Researcher: The target is a DUF1871 domain-containing protein from Enterobacterales, possibly just one domain of it: MNDAIMREKVRYILLHEWDPIGVSELTEAQDEYDSYVQPMCEIINQGKDATEIYSYLCWIVNDYMCLDIDEETNRIVASKLSMLH

The starting binder is an antibody Fv: VH: EVQLVQSGGGLVKPGGSLRLSCAASGITLSDNYMSWVRQAPGKGLEWVSVINTGGNTAYADSVKGRFTISRDNSKNTLYLQMNSLRAEDTAVYYCARISDETDTSDYFDYWGQGTLVTVSS VL: DIQMTQSPSSLSASVGDRVTITCRASQSILNFLNWYQQKPGKAPKLLIYAASNLQSGVPSRFSGSGSETEFTLTISSLHPDDFATYYCQQSLDLASLTFGQGTKVEIK

Computed backbone of the complex, before any changes:
Amino acid sequence: MNDAIMREKVRYILLHEWDPIGVSELTEAQDEYDSYVQPMCEIINQGKDATEIYSYLCWIVNDYMCLDIDEETNRIVASKLSMLH
Amino acid sequence: EVQLVQSGGGLVKPGGSLRLSCAASGITLSDNYMSWVRQAPGKGLEWVSVINTGGNTAYADSVKGRFTISRDNSKNTLYLQMNSLRAEDTAVYYCARISDETDTSDYFDYWGQGTLVTVSS
Amino acid sequence: DIQMTQSPSSLSASVGDRVTITCRASQSILNFLNWYQQKPGKAPKLLIYAASNLQSGVPSRFSGSGSETEFTLTISSLHPDDFATYYCQQSLDLASLTFGQGTKVEIK
Repeated sequence: MNDAIMREKVRYILLHEWDPIGVSELTEAQDEYDSYVQPMCEIINQGKDATEIYSYLCWIVNDYMCLDIDEETNRIVASKLSMLH
Repeated sequence: EVQLVQSGGGLVKPGGSLRLSCAASGITLSDNYMSWVRQAPGKGLEWVSVINTGGNTAYADSVKGRFTISRDNSKNTLYLQMNSLRAEDTAVYYCARISDETDTSDYFDYWGQGTLVTVSS
Repeated sequence: DIQMTQSPSSLSASVGDRVTITCRASQSILNFLNWYQQKPGKAPKLLIYAASNLQSGVPSRFSGSGSETEFTLTISSLHPDDFATYYCQQSLDLASLTFGQGTKVEIK
């Protein structure tokens, strides 16, 4: 997969499928997760599996955002992201 | 010139097993996303499984736990191991490459010739 | 899984007719929608990728449009070679690469 397509899919998945803050429908918040897109693309390009991506998503939500983790959502999102390599 | 040559089909009884093969030339399988897609007689296309360049796999719900996609890089050959076969698995099975030649989408660009699997008492 | 629903399931048309096939996704897939043509006994052939891009070697009478959840394949003037079955397929979710159920285009 080329980098431009991967970046577009990652950005979409983080905003509309992951969305731990719950802002996907807010016009003014469409860039809320943009800072995570490039780091995620780098992790995917390293060949990280779904378990490793899941751990990263959980760290962001709990330790960085200080929010409760939706484990089922994070597992589904991690599985989708791991296939982008 | 890219070619995907399939083999390994046939008649098998319910509960049996079969391994399909897809030998590639003109591409390196480990550098490509590869997929299995099936089509029951008179029916539509159904995606079965995919393996990405990193070896991560995904499966349709209808085959999870029964089918395994894999590849042998030394033979440049893709496999589908099918266990616990059911009558509903009767189909022509295609292997296909998911193209990365454009900046705009992932699509199936090269297909094997198809292999018939018949699951019948 | 993203469900892909095509409409109609089949249609009858004459050479020269304008044919329109629709595909609806159960959630937004942006523009990650491909169209394939399949003739009996053969593997599918890509026609349109990323909703609207014509694959090399495909006649210009084929076109695609749409985004998000609703997509259309149009054949502006049907040729004898165009009697086939057409499938849409989403490529947003690579963990579940789902197809529409197909649309068979038949001679009237």

How does it sit?

Modeller: Every structure and binding effect here is a prediction, as none of these binders has been made or tested. Numbering runs sequentially along each chain; binder residues carry VH or VL, and the rest are the target's.

VH Tyr33, Asn52, Thr53 and Asn56 hydrogen-bond to the target's backbone from Ser82 to His85, while VH Tyr33, Val50, Asn52 and Ala58 and VL Leu94 surround Met83. VL Leu30, Phe32 and Leu92 cover the helical stretch bearing Ile5, Glu8, Lys9 and Tyr12. Salt bridges join VH Asp106 to Lys9 and VL Asp93 to Lys80.

Researcher: What does VH Thr104→Gly do?

Modeller: It is predicted to be neutral, so the starting design remains the incumbent. Threonine and glycine both only graze Ile5, suggesting that this side chain contributes little. VH Asp103 loses its packing against Asn2 at no evident cost.

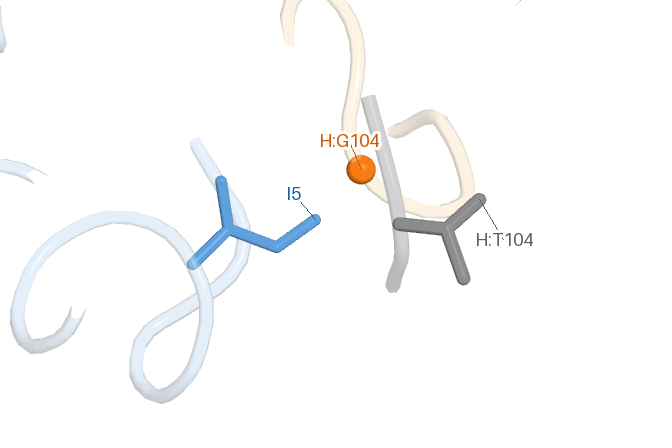
VH Thr104→Gly beside Ile5, with the old side chain gray, the new one orange and target residues blue. Here and below, any dashes link polar atoms that lie close in one sampled model; only those that persist from model to model count as bonds in the text.

Researcher: And VH Asn52→Phe + VL Phe32→Trp?

Modeller: The pair is predicted to be very harmful, leaving no reliable pose. Phenylalanine cannot reproduce the hydrogen bonds from VH Asn52 to the Ser82 and His85 backbone, and tryptophan may be too large where VL Phe32 meets Ile5, Glu8 and Lys9. Either could be responsible.

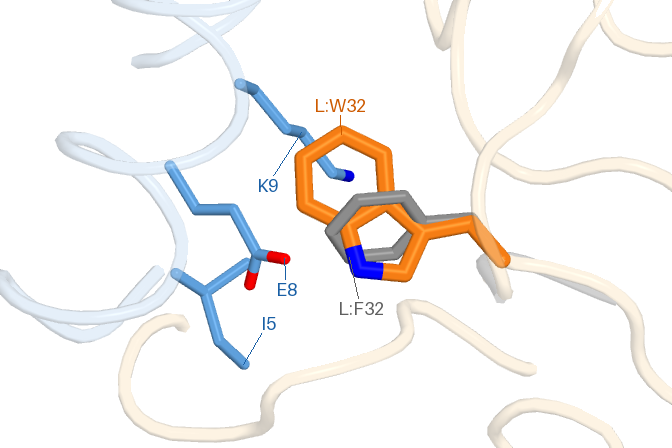
VL Phe32→Trp, overlaid on the earlier design's pose, with Ile5, Glu8 and Lys9.

Researcher: How does VH Thr53→Phe fare?

Modeller: It is predicted to be harmless but no advance, so it is not kept. Threonine's hydrogen bonds to His85 give way to ring packing on that residue, and VH Asp100 gains contact with Met1. The exchange seems roughly even.

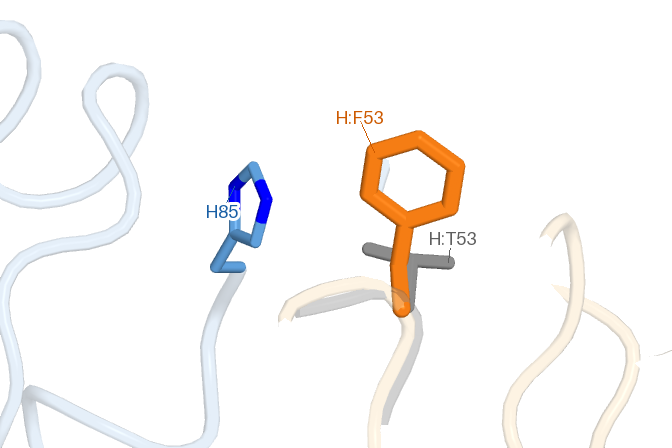
VH Thr53→Phe next to His85.

Researcher: What about VH Asn56→Arg + VH Asp106→Leu?

Modeller: Together they are predicted to be harmful, and the binder's placement becomes uncertain. Leucine cannot form the salt bridge to Lys9, and the longer arginine may not preserve asparagine's hydrogen bond to the Ser82 backbone. Their effects cannot be separated.

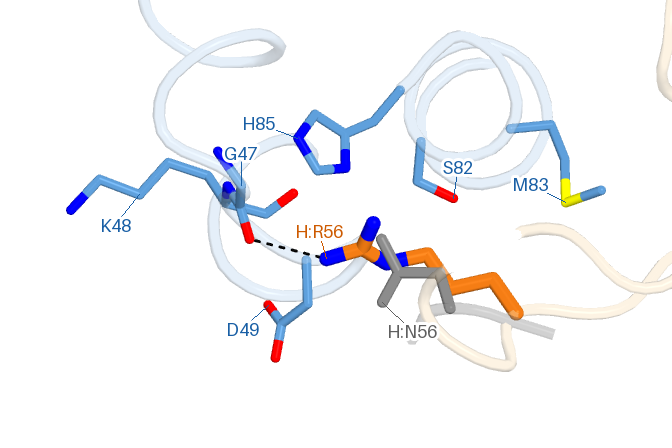
VH Asn56→Arg with Gly47, Lys48, Asp49, Ser82, Met83 and His85.

Researcher: Take VH Tyr33→Ile + VH Gly54→Pro + VH Asn56→Gly + VL Leu30→Ile.

Modeller: This step is predicted to be severely harmful, with no dependable pose. It removes the side chains at VH 33 and 56 that hydrogen-bond to the backbone from Ser82 to His85. Proline may also strain CDR-H2 near His85, and isoleucine could fit Glu8 and Tyr12 less well than leucine.

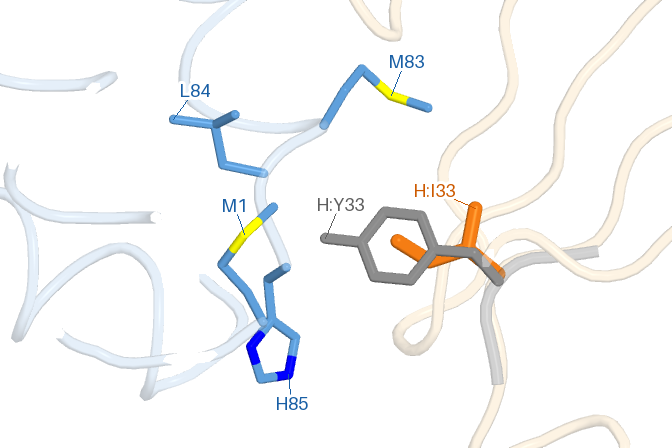
VH Tyr33→Ile with Met1, Met83, Leu84 and His85.

Researcher: And VH Tyr33→Lys + VH Val50→Thr + VH Asn52→His + VL Phe32→Asn?

Modeller: The set is predicted to be very harmful, and no trustworthy complex emerges. All three original VH residues touch Met83, and VL Phe32 covers Ile5, Glu8 and Lys9. Making both patches more polar plausibly weakens their packing.

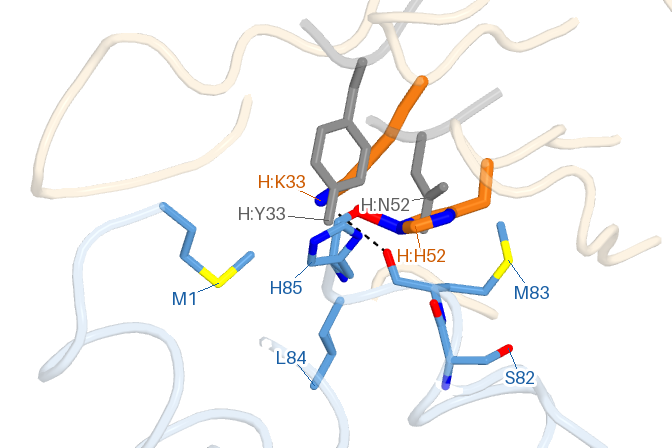
VH Asn52→His and VH Tyr33→Lys with Met1, Ser82, Met83, Leu84 and His85.

Researcher: What happens with VH Tyr33→Thr + VL Phe32→Gly?

Modeller: That is predicted to be highly harmful, again without a settled pose. Threonine is probably too short to reach the Met83-to-His85 backbone as tyrosine does, and glycine leaves nothing to cover Ile5, Glu8 and Lys9. The starting design is still the incumbent.

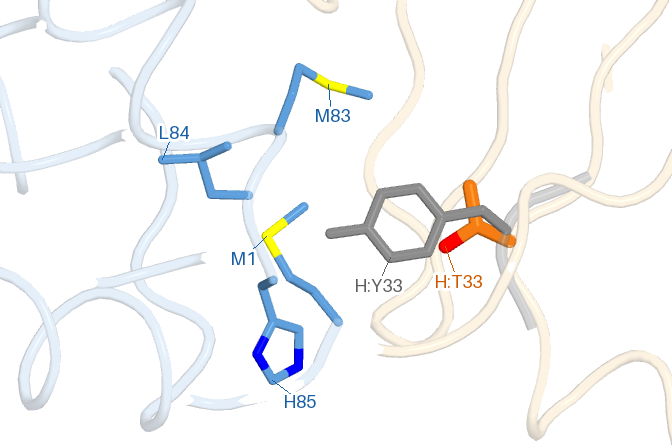
VH Tyr33→Thr, superimposed on the earlier design's pose, with Met1, Met83, Leu84 and His85.

Researcher: What of VH Asp106→Glu?

Modeller: This substitution is predicted to be helpful and gives a new incumbent. The salt bridge to Lys9 survives, and glutamate adds packing against Met1. Its extra methylene probably lets the same charge reach the lysine more comfortably.

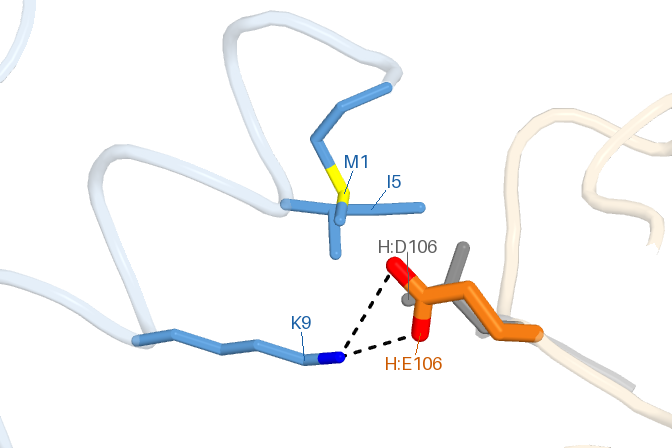
VH Asp106→Glu with Met1, Ile5 and Lys9.

Researcher: How about VH Asn52→Thr + VL Leu94→Pro?

Modeller: The combination is predicted to be harmful and is dropped. Proline keeps leucine's contacts with Met83 and Leu84 and adds Ile13. Threonine still touches Met83 but lacks asparagine's hydrogen bonds to the Ser82 and His85 backbone. VH Tyr33 and Val50 also leave Met83, and VH Thr53 loses its bond to the His85 backbone, suggesting a looser grip on that whole end.

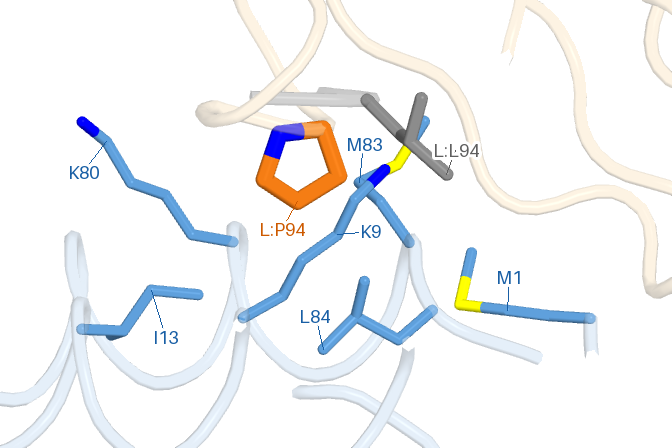
VL Leu94→Pro with Met1, Lys9, Ile13, Lys80, Met83 and Leu84.

Researcher: And VH Gly54→Arg + VH Asp100→Ile + VH Thr102→Asp + VL Leu92→Glu?

Modeller: As a group they are predicted to be helpful, and all enter the incumbent. Where glycine only brushed His85, arginine lies against Ile44 and Gly47 and hydrogen-bonds to Asn45 and the backbone of Ile44 and Leu84. Isoleucine trades a bond to the Asn2 backbone for packing on His85, which the new aspartate just skims. VL Glu92 gives up packing on Tyr12 for a salt bridge to Lys80, though it sits near the like-charged Glu17.

Elsewhere, VH Asp103 gains contacts with Ile5 and Lys9, and VH Glu106 leaves Met1 and bonds to His85. VH Thr53 loses its bond to the His85 backbone, and VH Ala58 leaves Met83. No single substitution can take the credit.

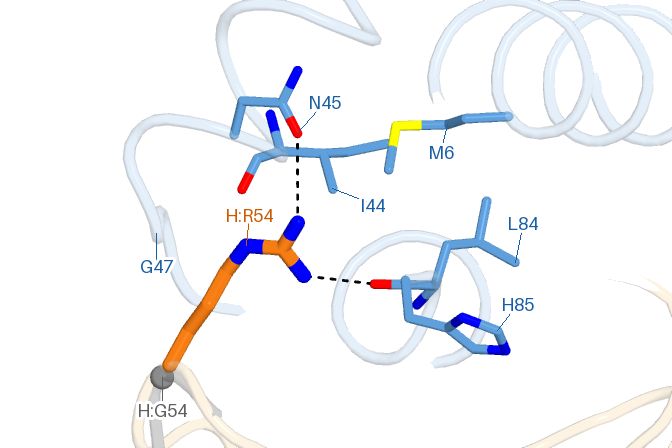
VH Gly54→Arg with Met6, Ile44, Asn45, Gly47, Leu84 and His85.

Researcher: What follows from VH Ile100→Thr + VH Asp102→Asn + VH Asp103→Thr + VL Glu92→Asp?

Modeller: They are predicted to be very harmful. VH 100 and 102 lose steady contact with His85, and VH Thr103 merely grazes Asn2 and Ile5, without the backbone hydrogen bond to Lys9. VH Arg54 also lets go of Ile44. VL Asp92 retains the Lys80 salt bridge, so the weakened CDR-H3 contacts are the likelier cause.

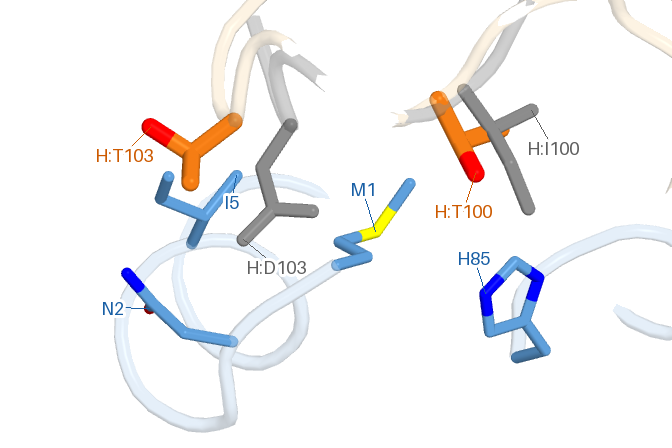
VH Asp103→Thr and VH Ile100→Thr with Met1, Asn2, Ile5 and His85.

Researcher: Consider VH Tyr33→Gln + VL Gln27→Pro + VL Leu30→Pro + VL Ala95→His.

Modeller: This step is predicted to be strongly harmful and yields no credible pose. It removes the tyrosine ring from Met83 and His85 and the leucine from Tyr12, although VL Gln27 was only brushing Glu17. The prolines could distort CDR-L1, and histidine may not fit where alanine meets Ser79.

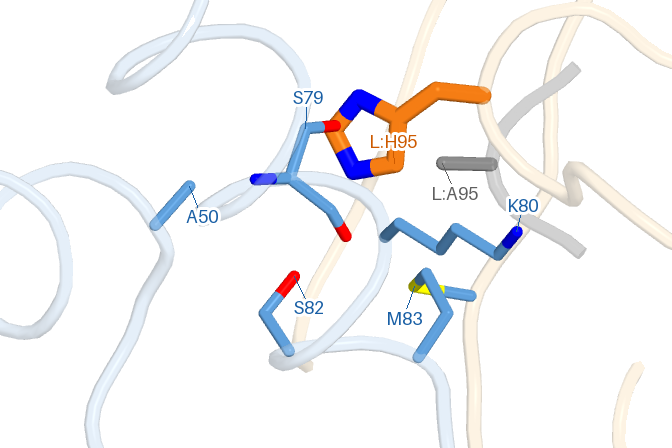
VL Ala95→His, laid over the earlier design's pose, with Ala50, Ser79, Lys80, Ser82 and Met83.

Researcher: And VH Arg54→His + VL Ser28→Val?

Modeller: The pair is predicted to be helpful, and both pass into the incumbent. Histidine keeps only the packing on Gly47, shedding arginine's hydrogen bonds, while valine, like serine, hardly reaches Tyr12. VL Phe32 gains packing against Lys9. These contacts do not readily explain the gain, but arginine's network appears dispensable.

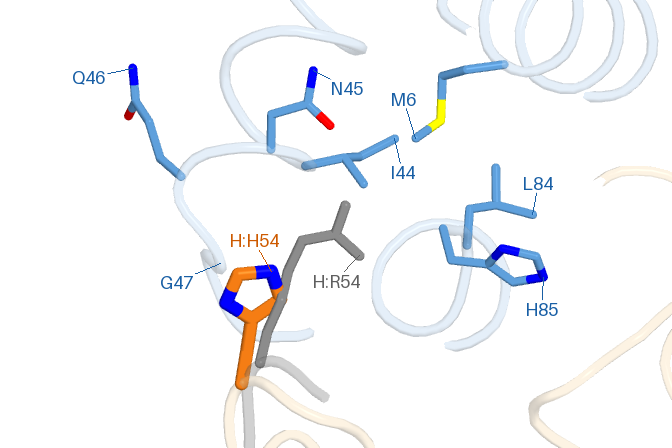
VH Arg54→His with Met6, Ile44, Asn45, Gln46, Gly47, Leu84 and His85.

Researcher: What does VL Asp93→Ala do?

Modeller: On its own it is predicted to be very harmful, and the pose becomes unreliable. In the incumbent, the aspartate rests against Lys80, while VL Glu92 makes the salt bridge. Its negative charge may still matter beside the lysine, or it may help shape CDR-L3.

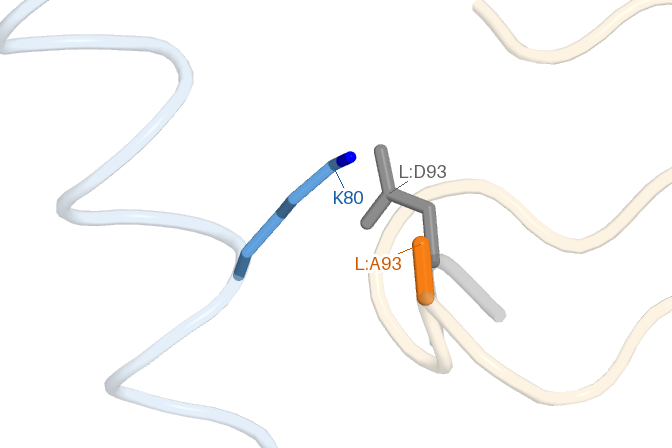
VL Asp93→Ala beside Lys80.

Researcher: How about VH Val50→Ile + VH Asn56→Asp + VL Gln27→Asp + VL Leu94→Gly?

Modeller: These are predicted to be severely harmful, with no convincing placement. Around Met83, isoleucine adds bulk and glycine removes it. In the incumbent, VH Asn56 bonds to the Lys48 and Ser82 backbone and touches Asp49; aspartate lacks its donor group and could repel Asp49. VL Asp27 might similarly repel Glu17.

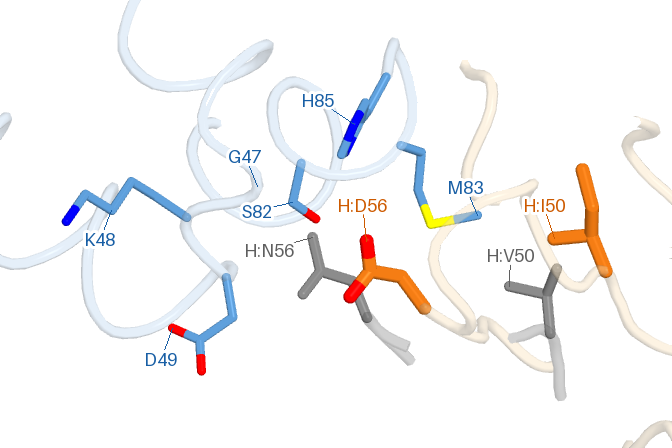
VH Asn56→Asp and VH Val50→Ile with Gly47, Lys48, Asp49, Ser82, Met83 and His85.

Researcher: And VL Ala95→Leu?

Modeller: It is predicted to be very harmful, so alanine stays. Leucine extends the contact from Ser79 to Lys80 and Met83, and VH Tyr33 and Asn52 gain bonds to the His85 backbone. However, VH Asn52 leaves Met83, and VH Asn56 loses Lys48 and Asp49. The added bulk probably shifts the binder out of its better position.

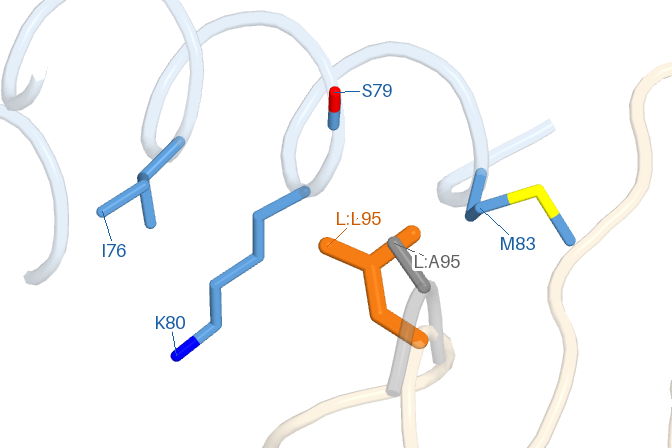
VL Ala95→Leu with Ile76, Ser79, Lys80 and Met83.

Researcher: Which design is best overall?

Modeller: The incumbent, which has a confidently modelled interface and is predicted to be far better than the start. It carries VH Gly54→His + VH Asp100→Ile + VH Thr102→Asp + VH Asp106→Glu + VL Ser28→Val + VL Leu92→Glu.

Its sequence is: VH: EVQLVQSGGGLVKPGGSLRLSCAASGITLSDNYMSWVRQAPGKGLEWVSVINTHGNTAYADSVKGRFTISRDNSKNTLYLQMNSLRAEDTAVYYCARISIEDDTSEYFDYWGQGTLVTVSS VL: DIQMTQSPSSLSASVGDRVTITCRASQVILNFLNWYQQKPGKAPKLLIYAASNLQSGVPSRFSGSGSETEFTLTISSLHPDDFATYYCQQSEDLASLTFGQGTKVEIK

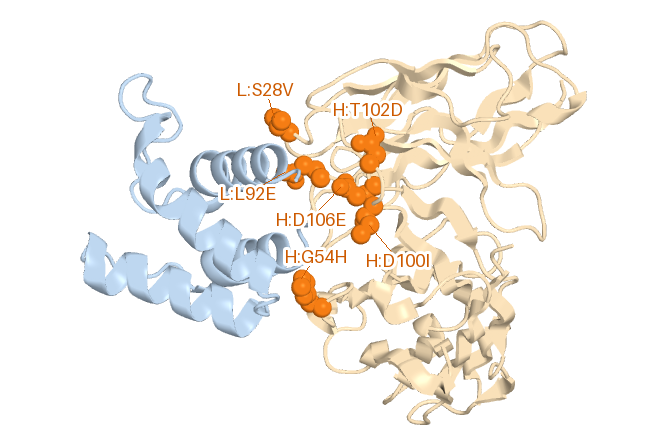
The whole final complex, with the target pale blue, the binder pale orange and side chains that differ from the start as orange spheres.

Researcher: What does this target want from a binder?

Modeller: The predictions favor a close fit around Met83, from VH Tyr33, Val50 and Asn52 and VL Leu94, with hydrogen-bond donors at VH 33, 52 and 56 for the nearby backbone. They favor acidic partners for the lysines: glutamate at VH 106 for Lys9, and VL Glu92 and Asp93 for Lys80. Packing by VL Leu30 on Tyr12, VL Phe32 on Lys9, VH Asp103 on Asn2 and Ile5, VH Ile100 on His85 and VH His54 on Gly47 completes the interface.

Single substitutions give the clearest guidance: prefer glutamate to aspartate at VH 106, keep VL Asp93, and avoid bulk at VL 95, while VH 53 and 104 tolerate the changes tried. Replacing VH Tyr33, Asn52 or Asn56 or VL Phe32 also looks risky, though that evidence comes only from combined steps.